Scientist: The target is a DUF1465 family protein, with this sequence: MARLLLDRTFDEILDLLVEARDCATAMRRRPVARRIGVAEIRASSEALRVTSRLTHAMAWVMVQKAVHAGEITPEEASAEEHRLGGQSVCLTEAEAEMLADLPPRLDSLLTRSLAIYRRIERLDRLREAHLSS

The starting binder is a nanobody, numbered sequentially along its chain: QVQLQESGGGLVQAGGSLRLSCAAAGRTSDILVVGWFRQAPGKEREFVGTMFWLIGKTYYADSVKGRFIISRDNAKNTVYLQMNSLKPEDTAVYYCAAKDLSVRSSDLYDYWGQGTQVTVSS

Co-folded model of the target and the binder:
């Protein structure tokens, strides 16, 4: 994977993590009575999914960047523990009906975080296929 | 801005154990990852291990895997490096480093500690 692509992907994930933090902070500033409704519990759960997607994607990218920095070898980076993780949570998607109730900023983050996660998933599979051939 | 300070280094016999601490101060809410590095005299700085703050995932250099364990105490903003089965080859100055969400850089780590000396005698 080219260093320029890794740097761009790293920066993209970092920007989304900042947006997710800001979104979560705004949600916590709401009155407690508003934060315990069904819609608000769902929004909090989906915000955690965004963060999980981005963090797992970042962990994968950082391992690849560590190889380019000479911190670990390509052989070390190929270990199973460095495969993209979190699929059971990260690949889950809310139904369209539920998305209509979410704050627009969170809805946007859900779409973009999944797109990033799936892009990393594809890169992870391509790397695995290369190593097998 | 984040300040990192290592502690817990010292002299220990081969086969012994030490626990290093990396205390983070300042705006610590944006830390993404904390790493440990070491540098022996006359050698280049070497990666030891890292921990992703939010998901608790760790990975280690092969030379320390199975002997060193990174953990954290969320209440104290502190990351630990438990070093077991120490060897003379582990003798080095140990540094912690952190990646901060708020720093716009493609570098893997934005802040570095001052280091703590670990000496393992035969």
């Amino acid at each position: 994977m080219a260093r320029l692509l890794l740097d761009r992907t790293f920066d993209e994930i970092l920007d989304l993590l900042v947006e997710a933090r800001d979104c979560a902070t705004a949600m916590r500033r709401r009155p407690v009575a508003r934060r315990i409704g069904v819609a608000e519990i769902r929004a909090s759960s989906e915000a955690l999914r965004v963060t999980s997607r981005l963090t797992h994607a970042m962990a994968w990218v950082m391992v690849q960047k560590a190889v380019h920095a000479g911190e670990i070898t390509p052989e070390e980076a190929s270990a199973e523990e460095h495969r993209l993780g979190g699929q059971s949570v990260c690949l889950t998607e809310a139904e369209a009906e539920m998305l209509a109730d979410l704050p627009p900023r969170l809805d946007s983050l859900l779409t973009r975080s999944l797109a990033i996660y799936r892009r990393i998933e594809r890169l992870d599979r391509l790397r695995e296929a290369h190593l097998s051939s | 801005q984040v300040q990192l300070q290592e502690s817990g280094g010292g002299l220990v016999q081969a086969g012994g154990s030490l626990r290093l601490s990396c205390a983070a101060a300042g705006r610590t809410s944006d830390i993404l990852v904390v790493g440990w590095f070491r540098q022996a005299p006359g050698k280049e700085r070497e990666f030891v291990g890292t921990m992703f703050w939010l998901i608790g995932k760790t990975y280690y250099a092969d030379s320390v895997k199975g002997r060193f364990i990174i953990s954290r105490d969320n209440a104290k903003n502190t990351v630990y490096l438990q070093m077991n089965s120490l060897k003379p080859e582990d003798t080095a100055v140990y540094y912690c480093a952190a990646k901060d969400l708020s720093v716009r850089s493609s570098d893997l780590y934005d802040y570095w500690g001052q280091g703590t000396q670990v000496t393992v005698s035969s």

Colleague: All structures and binding changes here are computed predictions, not measurements.

Scientist: The first trial pairs Y59L with R104Y in the binder. What does that do to binding?

Colleague: It leaves predicted binding about unchanged, so the starting design remains the current lead. In CDR2, leucine keeps the tyrosine's contacts with target V63 and H82 and adds I72. In CDR3, R104's salt bridge to target D15 gives way to tyrosine packing against that residue. A gain and a loss may cancel, or neither may matter much.

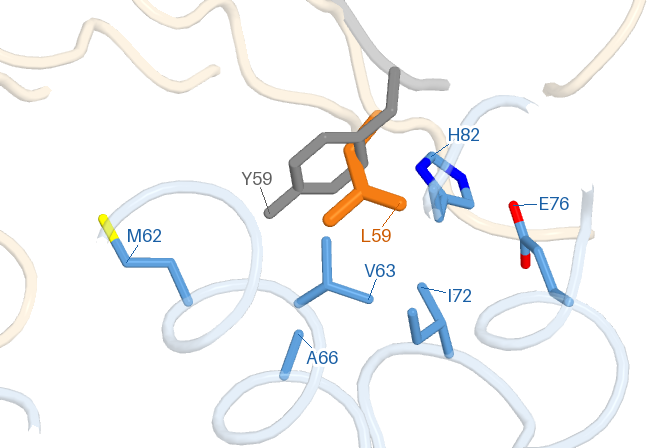
Y59L is shown with the old side chain in gray, the new one in orange and target residues, including V63, I72 and H82, in blue. Each close-up shows one of several predicted models, with close polar atoms joined by dashes; some don't hold up in repeat predictions, and the text doesn't count them.

Scientist: Does L108W favour or disfavour binding to the target?

Colleague: It disfavours binding in the model and is dropped. This CDR3 leucine rests against target M62, K65 and A66. Tryptophan keeps M62 but trades the others for F10. Binder F52 gains target M58, while binder S106 loses its hydrogen bond to target D11. The large ring may be too bulky to sit comfortably against these helices.

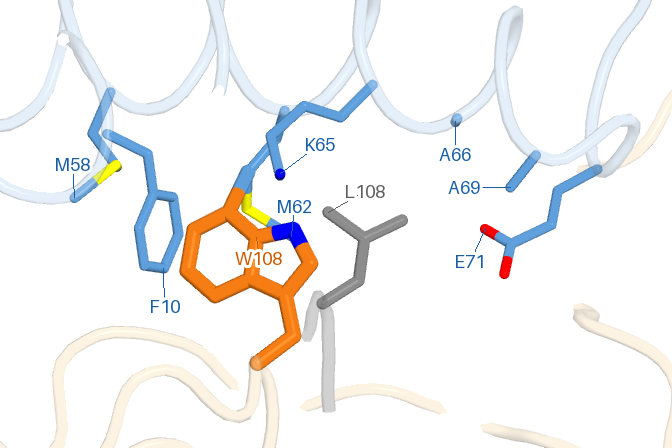
L108W is shown beside target F10, M62, K65 and A66.

Scientist: True or false: D30F would boost the binder's affinity.

Colleague: False; predicted affinity goes down, so D30 stays. This CDR1 aspartate forms a salt bridge with target R21, whereas phenylalanine only leans against it. Binder F52 picks up target T55 and M58, and the S106 bond to target D11 goes again. The extra packing probably cannot repay the lost charge pairing.

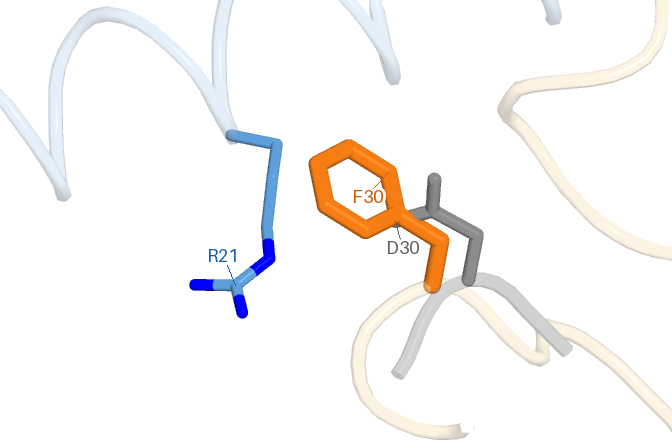
D30F is shown next to target R21.

Scientist: After K57R, how well does the nanobody bind?

Colleague: About as well as before, by prediction, so lysine stays. From CDR2, it hydrogen bonds to the backbone of target E81. Arginine does so too and also reaches the backbone of target R83. Either long, positive donor seems to serve.

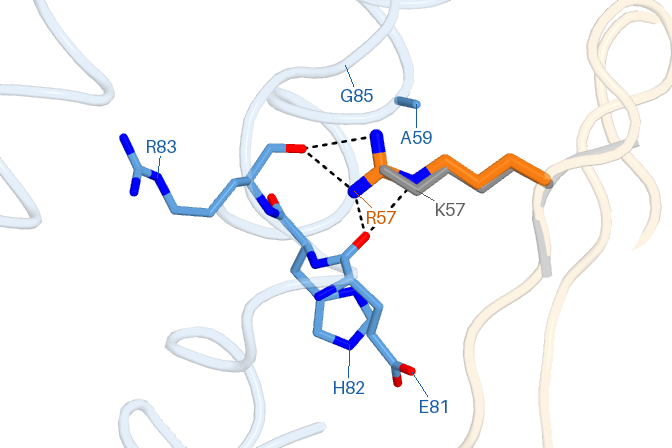
K57R is shown with target A59, E81, H82 and R83.

Scientist: Explain what L108V does to binding.

Colleague: It enhances predicted binding, and this design becomes the current lead. Valine keeps target M62 while letting go of target K65 and A66, and binder F52 gains target M58. Taken with the tryptophan result, this suggests that a compact side chain lets the surrounding interface settle better.

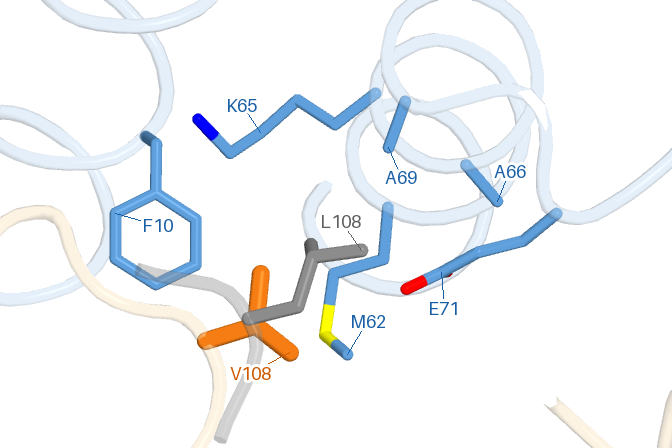
L108V is shown among target F10, M62, K65 and A66.

Scientist: Comment on whether S105T with S106N favours binding.

Colleague: The pair is predicted neither to help nor to hurt, and is not kept. In CDR3, S105 only grazes target F10, D11 and L14, and threonine grazes just L14. Asparagine at 106 gives up the serine's hydrogen bond to target D11, so that bond appears dispensable.

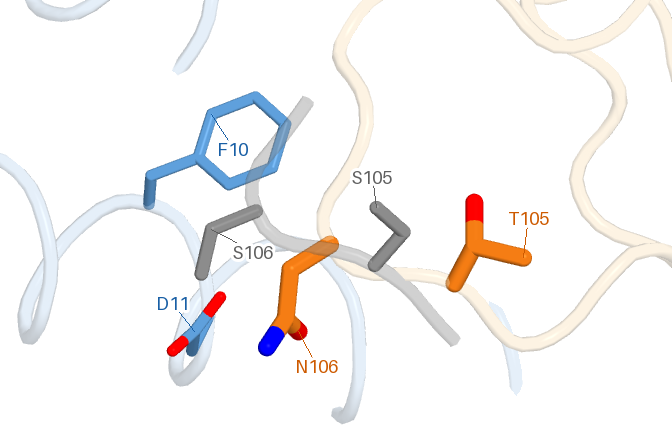
S105T and S106N are shown near target F10 and D11.

Scientist: True or false: V34M would raise affinity for the target.

Colleague: False; computed affinity stays level, and the current lead stands. Neither valine nor methionine at this CDR1 position makes a lasting contact with the target, which may be why the longer side chain adds nothing.

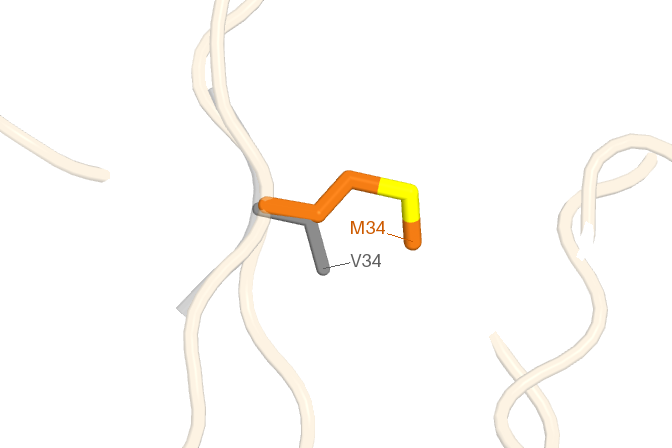
V34M is shown with no target residue close enough to draw.

Scientist: How well does it bind after L32S and S105P together?

Colleague: Far less well, the model predicts, and both are discarded. L32 in CDR1 had been nestled against target L17 and M58, while S105 was peripheral. The edited binder cannot be placed reliably, so there are no new contacts to read. Serine could remove a hydrophobic anchor and proline could distort CDR3, but the trial does not separate them.

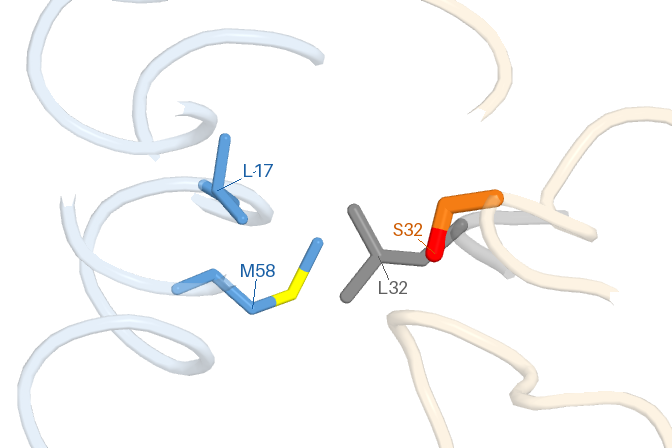
L32S is shown with target L17 and M58.

Scientist: What does V108T do to binding?

Colleague: It leaves modelled binding much the same, so valine stays. Threonine has a similar shape but carries a hydroxyl, and it only brushes target F10, M62 and K65, where valine sat against M62. A bond that binder K57 makes to the target R83 backbone in the current lead also disappears. Small size may matter more at 108 than close packing.

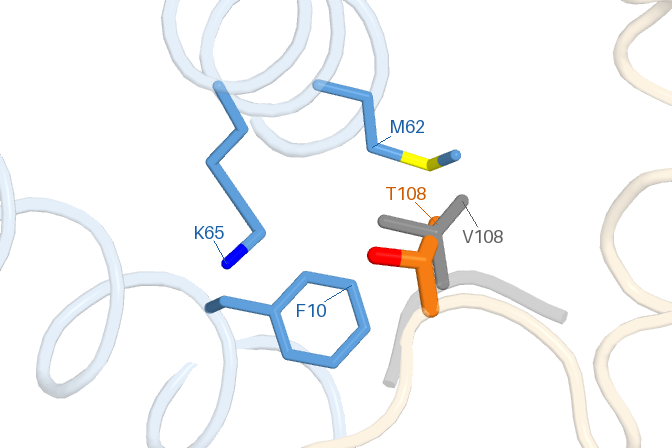
V108T is shown beside target F10, M62 and K65.

Scientist: Do K57N and Y109F together favour or disfavour binding?

Colleague: They strongly disfavour predicted binding, and neither is kept. The shorter asparagine loses lysine's hydrogen bonds to the backbone of target E81 and R83 and scarcely reaches H56. Position 109 in CDR3 skims target M62 with either ring. Elsewhere, binder Y59 shifts from target V63 to E81, binder F47 leaves target E71, and binder D30 gains packing with target R21. The lost bonds are a plausible cause, though Y109F may contribute.

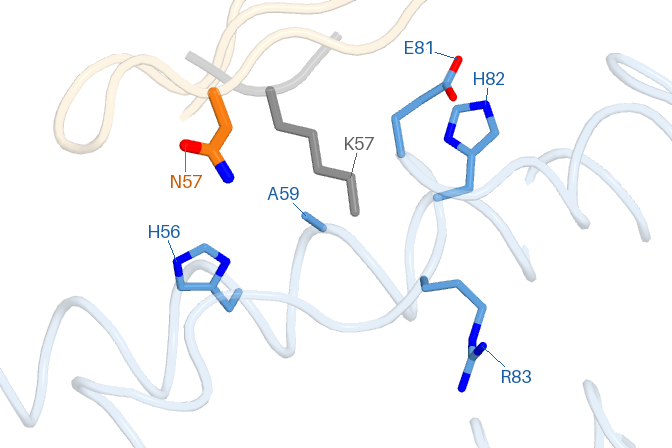
K57N is shown with target H56, E81 and R83.

Scientist: True or false: L101I would boost affinity.

Colleague: True, predicted affinity goes up, and the edit joins L108V in the current lead. Leucine in CDR3 touched target L17, while isoleucine spans L14, L17 and V18. Branching nearer the backbone seems to fit this hydrophobic helix face better. Binder K57 also gains packing with target A59 and loses its bond to R83.

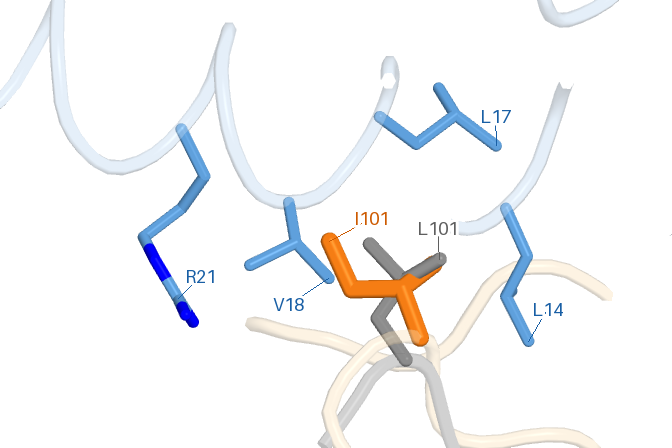
L101I is shown against target L14, L17, V18 and R21.

Scientist: After S105N, how well does the binder bind?

Colleague: It is expected to bind about as well as before, so the edit is left out. Serine lay at the fringe of target F10 and D11, and asparagine finds no steady partner. There seems to be little here for a polar side chain to gain or lose.

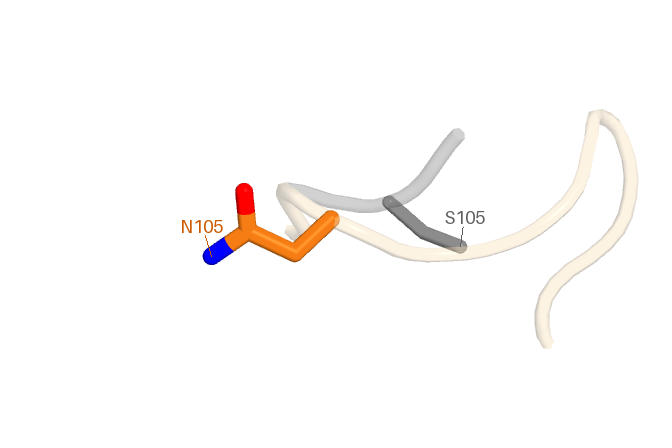
S105N is shown without target residues, as none lies close enough.

Scientist: Explain the effect of D107Q.

Colleague: Predicted binding is essentially unchanged, as is the current lead. The CDR3 aspartate made only glancing contact with target F10, and glutamine makes none that persists. Binder V108 also slips off target M62 without evident cost. The negative charge at 107 appears unnecessary.

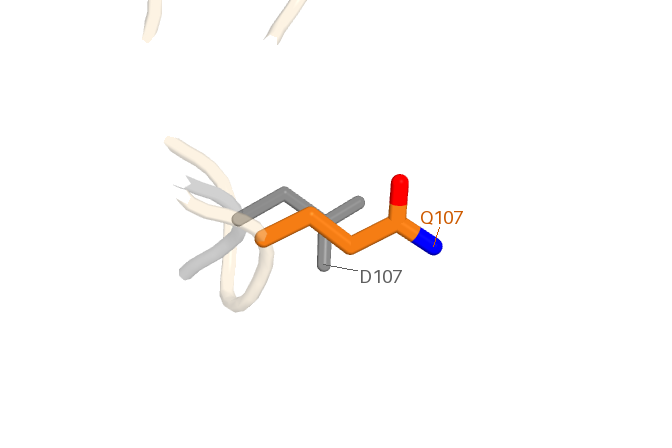
D107Q is shown with no target residue within drawing distance.

Scientist: Comment on whether K99D favours or disfavours binding.

Colleague: It heavily disfavours binding in the model, so K99 stays. This CDR3 lysine lies against target L14, and with aspartate no trustworthy bound arrangement emerges. Lysine's long hydrocarbon stem can act as a hydrophobic surface. Aspartate lacks that reach, and its charge may be unwelcome beside a target helix bearing D11 and D15.

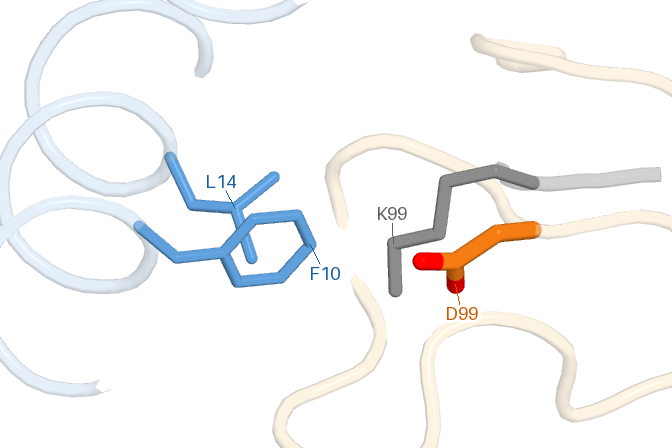
K99D is shown near target F10 and L14.

Scientist: True or false: F52Y with I55F would increase affinity.

Colleague: False; computed affinity falls sharply, and both CDR2 edits are dropped. F52 covers target M58, A59 and M62, and tyrosine loses M58. Position 55 meets target T55 and H56 either way. Binder K57 loses target A59, although binder R45 gains a salt bridge to target E71 and binder V108 reaches target K65. These modest shifts hardly explain so large a fall. A buried hydroxyl at 52 or crowding at 55 could be responsible.

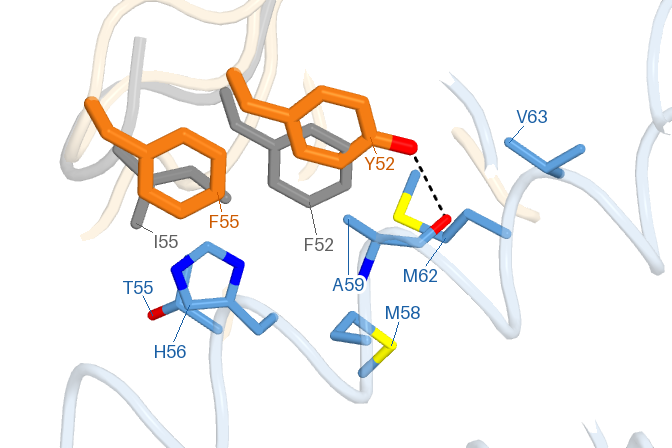
F52Y and I55F are shown with target T55, H56, M58, A59 and M62.

Scientist: After Y59G and S102N, how well does it bind?

Colleague: Better than before, by prediction, and both edits enter the current lead. Glycine gives up tyrosine's packing with target V63 and just skirts E81 and H82, while neighbouring binder Y60 gains a backbone hydrogen bond to target E81. In CDR3, serine hardly reached target V18 and R21, but asparagine hydrogen bonds to R21. Binder F52 and L54 also gain target T55 and T51, respectively. Removing the ring may let the backbone approach, and the longer amide may supply useful reach, but neither edit can take the credit alone.

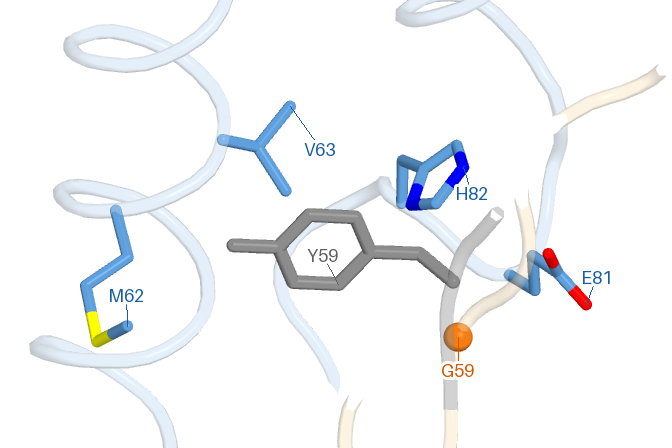
Y59G is shown beside target V63, E81 and H82.

Scientist: Does G59Y combined with S106N favour or disfavour binding?

Colleague: It disfavours predicted binding, so the current lead holds. The restored tyrosine lies against target V63 and H82, but binder Y60 loses its backbone bond to target E81, and binder Y109 loses packing with target M62. Position 106 has no stable contact either way. That fits the idea of a ring obstructing the backbone, though G59Y is not tested alone.

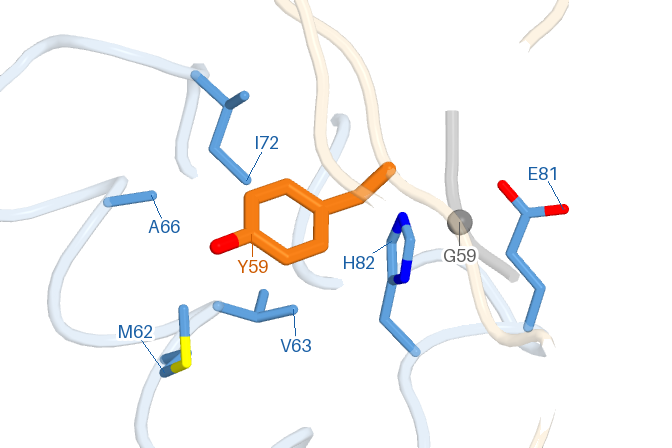
G59Y is shown among target V63, I72, E81 and H82.

Scientist: True or false: V33A would boost affinity for the target.

Colleague: False; predicted affinity stays level, and valine is retained. It contacts target M62 from CDR1, whereas alanine hardly reaches it. Other binder residues around that methionine may make up for the loss.

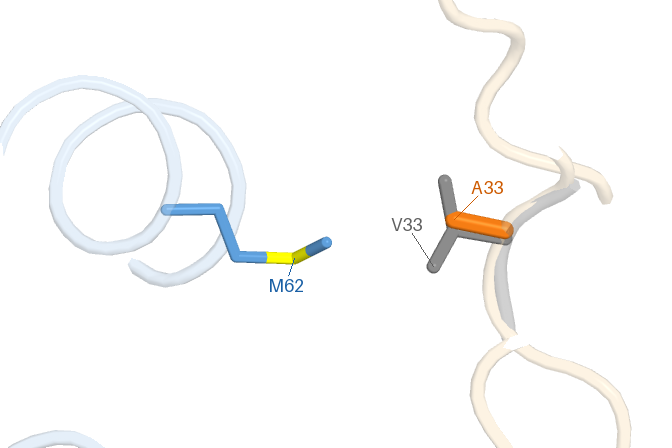
V33A is shown next to target M62.

Scientist: Which design comes out best overall?

Colleague: The one carrying Y59G, L101I, S102N and L108V, which is predicted to bind far better than the start and has a confidently modelled interface: QVQLQESGGGLVQAGGSLRLSCAAAGRTSDILVVGWFRQAPGKEREFVGTMFWLIGKTGYADSVKGRFIISRDNAKNTVYLQMNSLKPEDTAVYYCAAKDINVRSSDVYDYWGQGTQVTVSS

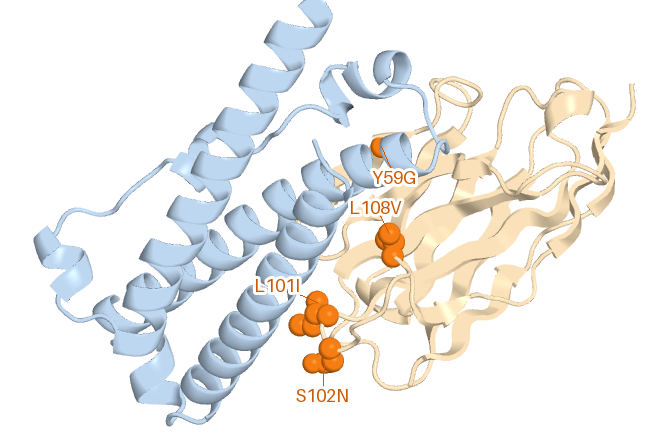
The whole complex is shown with the target in pale blue, the binder in pale orange and the side chains that differ from the start as orange spheres.

Scientist: So what does this target want from a binder?

Colleague: The predictions favour closely fitted hydrophobic groups along its helices. Binder I101 covers target L14, L17 and V18, binder L32 spans target L17 and M58, and the long binder K99 lies against target F10 and L14. Binder F52 and I55 cover the target stretch from T55 to M62, while position 108 does best with something compact, such as valine.

Around that core they favour matched polar partners: binder D30 and N102 for target R21, and a long donor, lysine or arginine, at 57 for the target E81 backbone. Glycine at 59, favoured together with N102, appears to leave room for backbone bonding by binder Y60.

They argue against tryptophan at 108, phenylalanine at 30 and especially aspartate at 99. The pairs L32S with S105P, K57N with Y109F, and F52Y with I55F are also strongly disfavoured, while the single edits at 33, 34, 105 and 107 make little difference. Overall, the predictions favour refining shape and hydrogen bonding over adding bulk.